# Nanobody mutations against a VOC domain-containing protein

Target, a VOC domain-containing protein: MAPVARVRSVVLDCPEPLELARFYAQIAGGTPEEEDPDWVVLQIPGGPRLAFQRVTGLTPSEWPRSDRNAQQFHLDFDAGPTWEELDAAHEKVLALGARPLDLEDREKKDFQVYADPAGHPFCLCRIEHP

Starting nanobody, numbered sequentially along the chain: EVQLVESGGGLVKPGGSLRLSCAASGFTLSDYNMFWFRQAPGKEREFVSAIYDDGIIVYADSVKGRFTISRDNAKNSLYLQMNSLRAEDTAVYYCVTQDTEGGIVTRYWGQGTLVTVSS

Predicted complex (target, then binder):
Amino acid sequence: MAPVARVRSVVLDCPEPLELARFYAQIAGGTPEEEDPDWVVLQIPGGPRLAFQRVTGLTPSEWPRSDRNAQQFHLDFDAGPTWEELDAAHEKVLALGARPLDLEDREKKDFQVYADPAGHPFCLCRIEHP
Amino acid sequence: EVQLVESGGGLVKPGGSLRLSCAASGFTLSDYNMFWFRQAPGKEREFVSAIYDDGIIVYADSVKGRFTISRDNAKNSLYLQMNSLRAEDTAVYYCVTQDTEGGIVTRYWGQGTLVTVSS
């Protein structure tokens, strides 16, 4: 059976759409396009289309909490196959304004968790093999 | 008015130690994410270390095991203990506070303190 539709975009609620779009553009590329003050679009090269929707009064996610203010979705970014490459990405996302949420257990995990400036969780992943 | 004043820089030989201080005024330092950045001549500013308002501490790979970030809430001050200094650590070091309220990343920078590591 053929699909009913195709994915268009992933939409992120945020207090400042253009600023959050610039944050993700620095991580994954693309040029933010402000369609209006409350709606900004970012086409990541080779990746998904992101859209950023202004929401006033947004309460940030309380990851890893699941009983309130839980995340609904998050983005995973491939940072390379080695911890050295992930550590370089780690330093850059922190310089861009992310904050760490979970950096522990490298022996058990191949990712690290951060919050973007709007409070949305995202991961940097160490992917050894495609 | 937010002010950050660094001190403790100077000339030191390779293998030596320095302790940098950053006195904060106009805000409570422990309520904010605090950073050390550095800038070598002709190079871009680079991340050195951070201590976040929830107590998480991170270091750049180039300084891990040699540098220690800390804060003293009673003195409203941030510190960077730098041990086993190398020539590549020569730079102006900046104390930086970061605010992400409202989804905007805003940084306030100190004036910087020069560290020179040379024979």

The complexes described here are computed models, and every binding outcome is a prediction rather than a measurement.

## 1. Y52W

The CDR2 mutation Y52W reduces predicted binding. In the parent sequence, the best design so far, binder Tyr52 rests against target Arg99 and Pro100 on a strand. Tryptophan is also aromatic, but this mutant cannot be placed reliably, perhaps because the double ring is too large. Tyr52 stays.

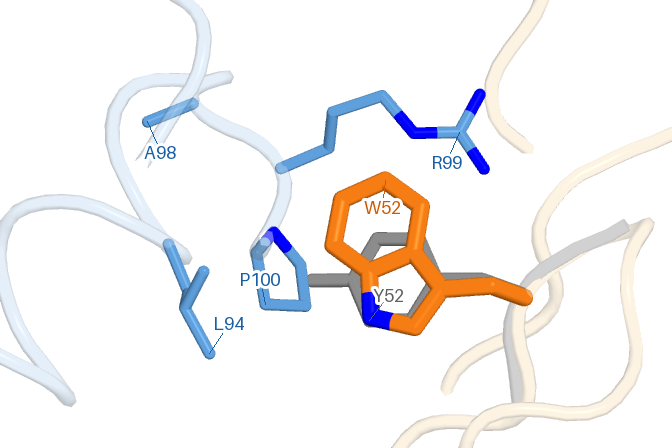
Y52W overlaid on the parent pose near target Arg99 and Pro100, with the old side chain gray, the new one orange and target residues blue. Only one of the repeated predictions is pictured each time, with dashes for its possible hydrogen bonds; some don't hold up in repeat predictions, and the text doesn't count them.

## 2. I104N

I104N, in CDR3, ranks lower and is dropped. Binder Ile104 lies against Glu16 in a target loop, whereas the mutant's position is uncertain. Even glutamate has a nonpolar stem, which may suit a hydrocarbon neighbor better than a polar amide.

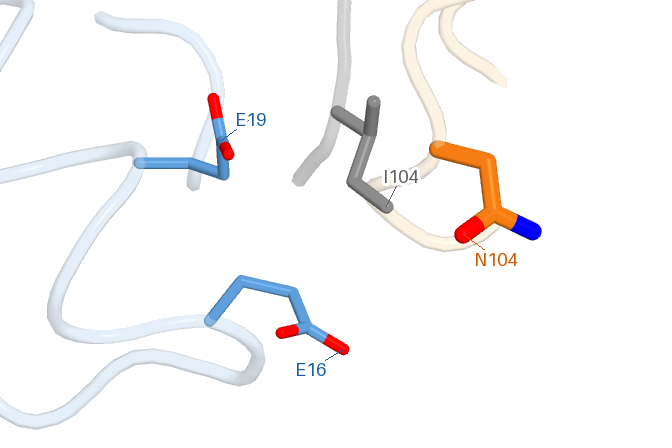
I104N superimposed on the parent pose, with target Glu16 and Glu19.

## 3. V58H

V58H, in CDR2, is expected to hurt binding. Binder Val58 meets His90 and Leu94 on a target helix. Histidine yields no dependable model, and its larger, more polar ring plausibly fits this patch poorly. Valine is retained.

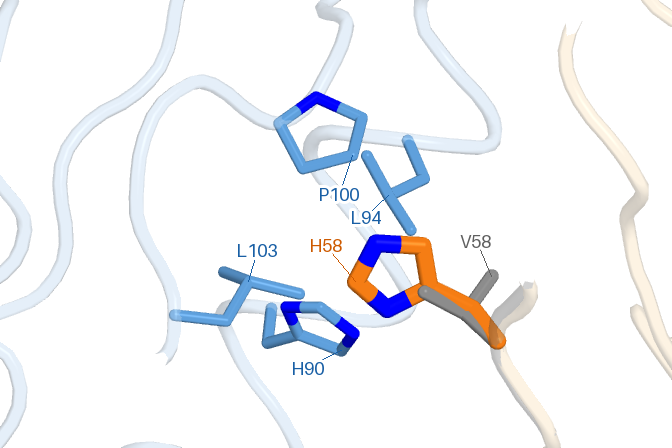
V58H laid over the parent pose beside target His90 and Leu94.

## 4. T100Y

With T100Y in CDR3, predicted binding is reduced. Binder Thr100 only grazes target Gly97 and Pro117. A rigid ring may be awkward beside these loops, but the mutant's placement is too uncertain to show a cause. The parent sequence stands.

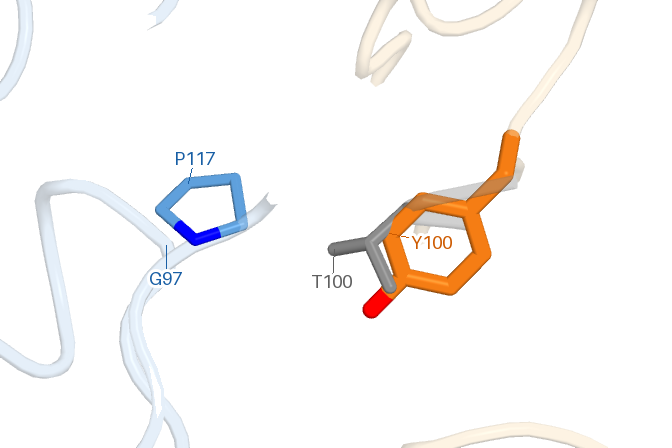
T100Y on the parent pose, near target Gly97 and Pro117.

## 5. I56L+I104V

The double mutant I56L+I104V ranks higher and becomes the parent sequence. In CDR2, binder Leu56 keeps the contact that isoleucine makes with target Pro100. In CDR3, Val104 still meets target Glu16 and now also touches Glu19. Both mutations preserve hydrophobic character while altering shape, which suggests a better fit, although neither can be credited alone.

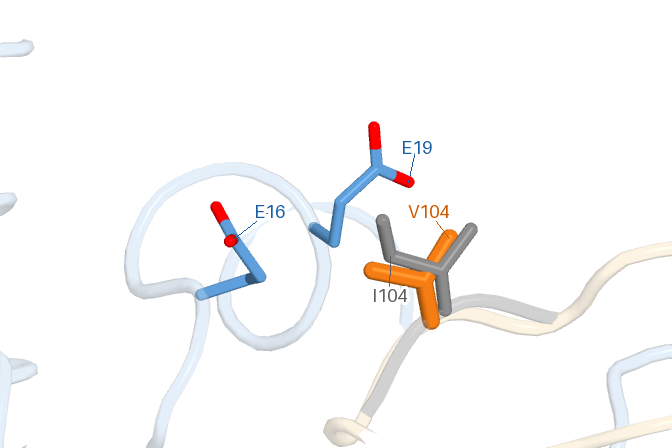
The I104V mutation beside target Glu16 and Glu19.

## 6. R107Y

R107Y greatly reduces predicted binding. Binder Arg107, in CDR3, hydrogen-bonds to the backbone of Ala95 in the target helix. With tyrosine, no convincing complex emerges. Arginine's flexible reach and multiple donor groups probably serve a backbone carbonyl in a way that a rigid phenol cannot, and Arg107 is kept.

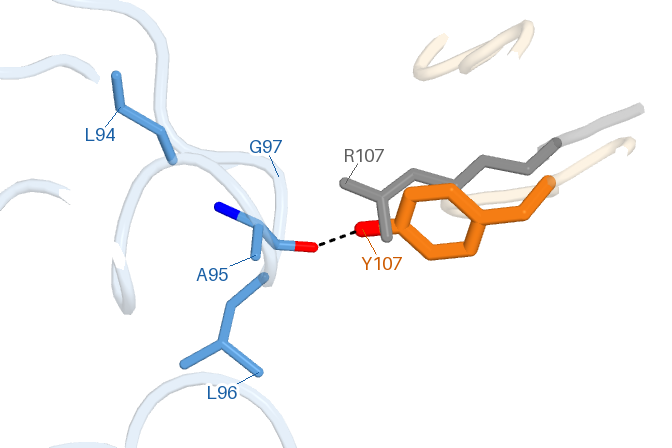
R107Y with target Leu94, Ala95, Leu96 and Gly97.

## 7. G102N

Predicted binding is essentially unchanged by G102N in CDR3. Glycine and asparagine alike only brush target Pro15 and Glu16, so the added amide seems to be tolerated without finding a useful partner. The parent sequence keeps Gly102.

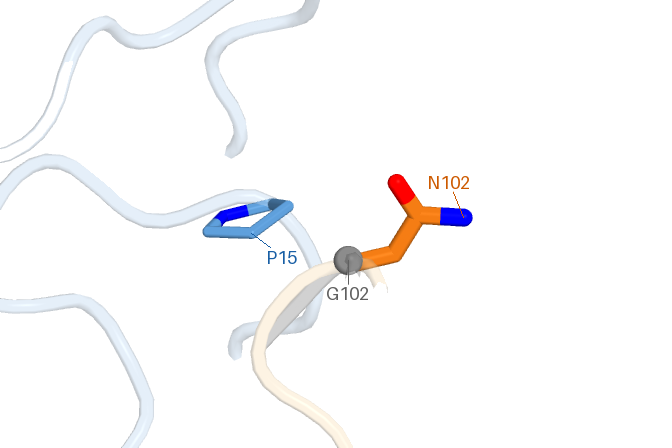
G102N next to target Pro15.

## 8. D54E

D54E, in CDR2, ranks far lower and is discarded. Binder Asp54 forms a salt bridge with target Arg99, while the mutant has no well-defined binding position. Glutamate carries the same charge on a chain one methylene longer, so the loss probably reflects geometry, either of the charge pair or of the loop itself.

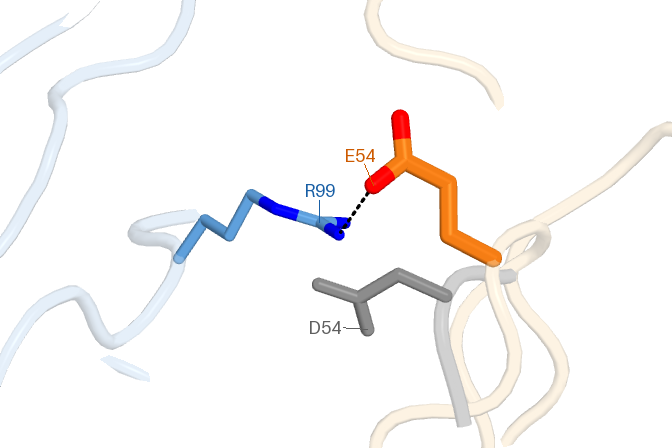
D54E beside target Arg99.

## 9. Q98N+G103S

Together, the CDR3 mutations Q98N+G103S are expected to hurt binding severely. Binder Gln98 lightly contacts target Leu94 and Gly97, and binder Gly103 skims target Pro15, Glu19, Pro117 and Ala118. The mutant cannot be positioned with confidence. Shortening the amide or giving glycine a side chain could disturb the loop, but the effects cannot be separated. Neither mutation is kept.

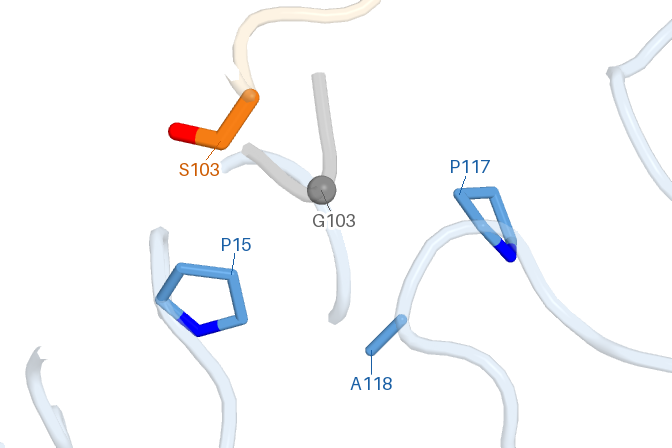
G103S overlaid on the parent pose, with target Pro15, Pro117 and Ala118.

## 10. G103F

G103F alone sharply reduces predicted binding. Binder Gly103 makes only glancing contact with the target loops bearing Pro15 and Pro117, yet phenylalanine leaves the complex poorly defined. Glycine may be needed because space is tight, or because CDR3 relies on its backbone freedom. It remains in place.

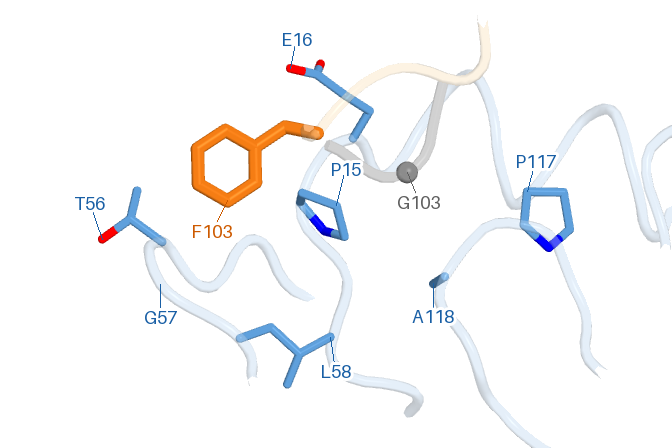
G103F among target Pro15, Glu16, Leu58, Pro117 and Ala118.

## 11. T100E

T100E improves predicted binding and is carried forward. Where binder Thr100 scarcely reaches target Gly97 and Pro117, Glu100 makes a salt bridge with target Arg99. Nearby CDR3 contacts shift too: Val104 gains target Pro15, while Val105 loses target Gly97. The complementary charge, which tyrosine at this position lacks, is the likely benefit.

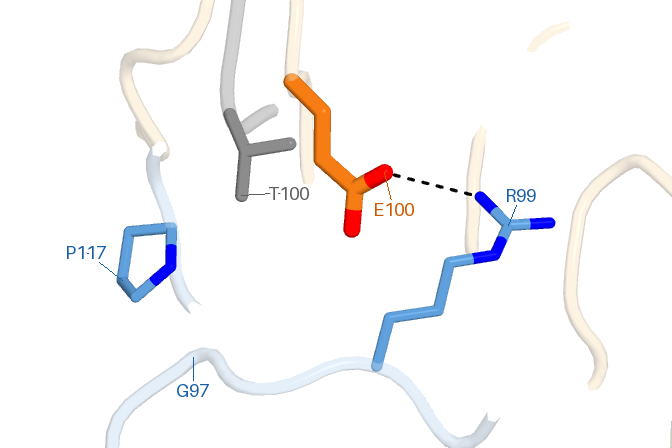
T100E with target Gly97, Arg99 and Pro117.

## 12. V58K

The V58K mutant ranks far lower than the parent sequence. Binder Val58 sits against target Leu94, and lysine gives no trustworthy arrangement. Burying a long, charged side chain against leucine is generally costly. Taken with V58H, this suggests that the site favors a compact nonpolar residue, and valine stays.

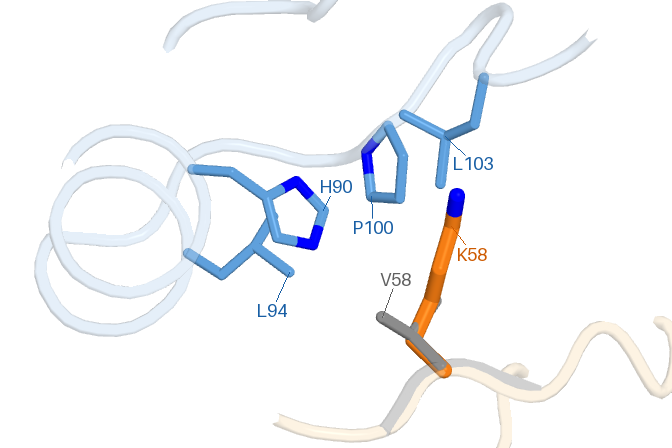
V58K superimposed on the parent pose near target His90 and Leu94.

## 13. V105T

V105T, in CDR3, is expected to hurt binding and is not adopted. Threonine preserves valine's contact with target Pro117 and adds a hydrogen bond to that residue's backbone. The contacts alone therefore do not explain the loss. One possibility is that removing water from the hydroxyl costs more than the new bond returns.

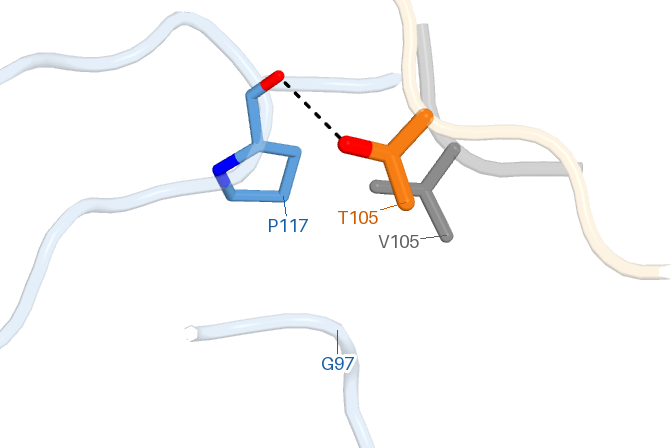
V105T beside target Gly97 and Pro117.

## 14. N33A

Predicted binding is improved by N33A in CDR1, which joins the parent sequence. Both asparagine and alanine make only marginal contact with target Arg99, leaving the gain without an evident cause. A smaller side chain might ease crowding around that arginine.

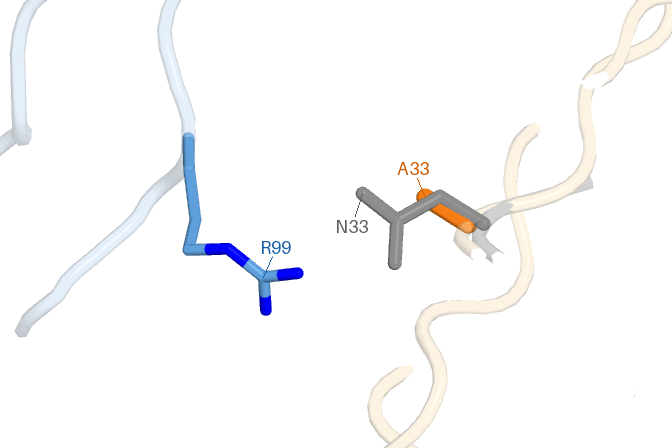
N33A near target Arg99.

## 15. E100Q+G103W

E100Q+G103W ranks far lower, and both mutations are dropped. Glutamine removes the charge behind binder Glu100's salt bridge to target Arg99. Tryptophan adds bulk where binder Gly103 just skirts target Pro15, Pro117 and Ala118. The mutant has no reliable modeled position. The result echoes G103F, although either mutation could contribute.

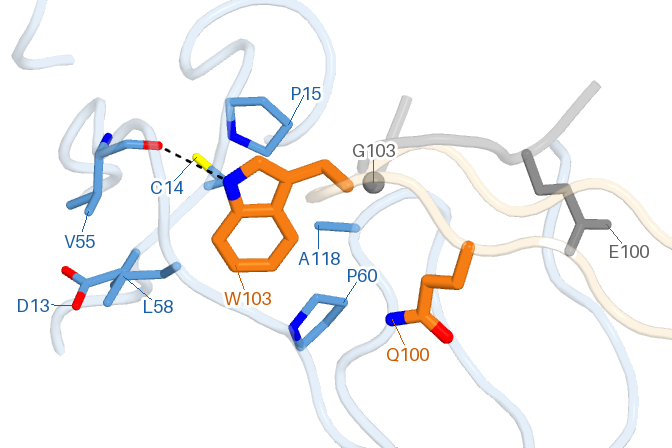
E100Q+G103W, with target residues including Pro15, Leu58 and Ala118.

## 16. V105L

V105L leaves predicted binding about the same. Leucine maintains the binder's contact with target Pro117 and extends to Gly97, with no clear benefit. Set beside V105T, this suggests that nonpolar character matters more here than exact size. Val105 is retained.

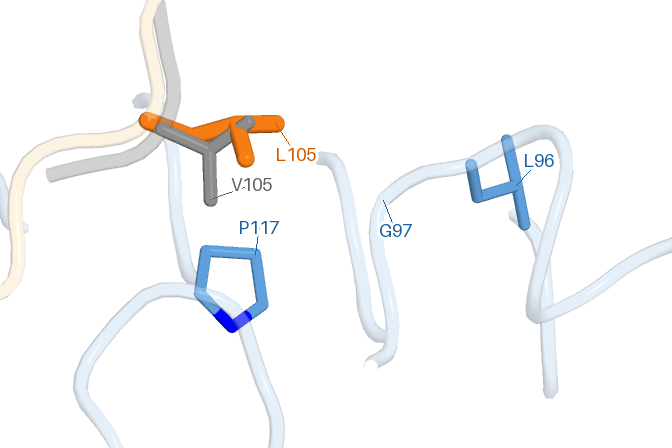
V105L with target Leu96, Gly97 and Pro117.

## 17. E100W

E100W reduces predicted binding, so Glu100 stays. Tryptophan gives up the salt bridge to target Arg99, instead lying against that residue and hydrogen-bonding to the backbone of target Gly97. Binder Val105 regains target Gly97, while Val104 loses target Pro15. The new contacts apparently do not make up for the lost charge pairing.

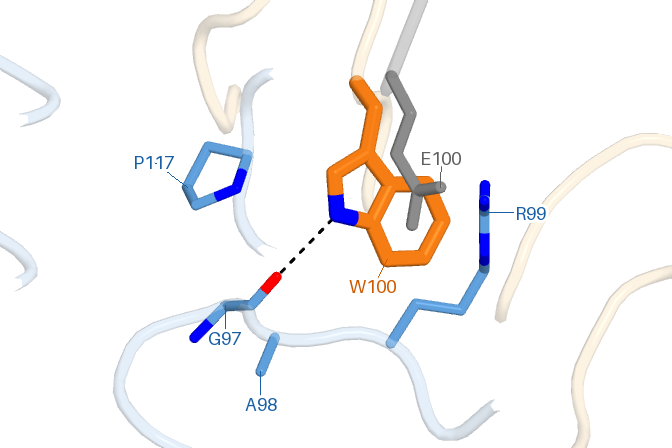
E100W near target Gly97, Ala98, Arg99 and Pro117.

## The resulting design and what the predictions favor

The best design is mutant 14, which carries N33A+I56L+T100E+I104V and ranks far higher than the starting nanobody, with a confidently modeled interface.

Final sequence: EVQLVESGGGLVKPGGSLRLSCAASGFTLSDYAMFWFRQAPGKEREFVSAIYDDGLIVYADSVKGRFTISRDNAKNSLYLQMNSLRAEDTAVYYCVTQDEEGGVVTRYWGQGTLVTVSS

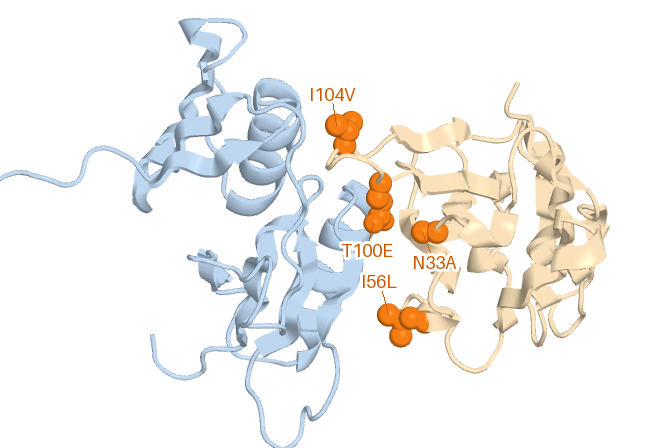
The final complex, with the target pale blue, the binder pale orange and side chains that differ from the start as orange spheres.

The predictions favor acidic side chains around target Arg99. Binder Asp53 and Glu100 form salt bridges with it in the final model, while Tyr52 and Leu56 cover the neighboring target Pro100. Alanine is preferred to asparagine at binder position 33. Aspartate is preferred to glutamate at 54, although its earlier salt bridge does not appear in the final model.

Along the target helix, the models favor nonpolar contacts from binder Val58 and framework Phe37 and Phe47, with Arg107 bonding to the backbone of target Leu94 and Ala95. Framework Asp61 makes a backbone hydrogen bond with target Glu91 but also sits near the like charges of Asp87 and Glu91, a possible repulsion that no mutant tests. Against the target loops, hydrophobic residues are favored at binder positions 104 and 105, with glycine at 103.

The binder changes to avoid, according to these predictions, are a larger ring at 52, large polar or charged residues at 58, aromatics at 100, bulk at 103, polar replacements at 104 and 105, and tyrosine in place of Arg107.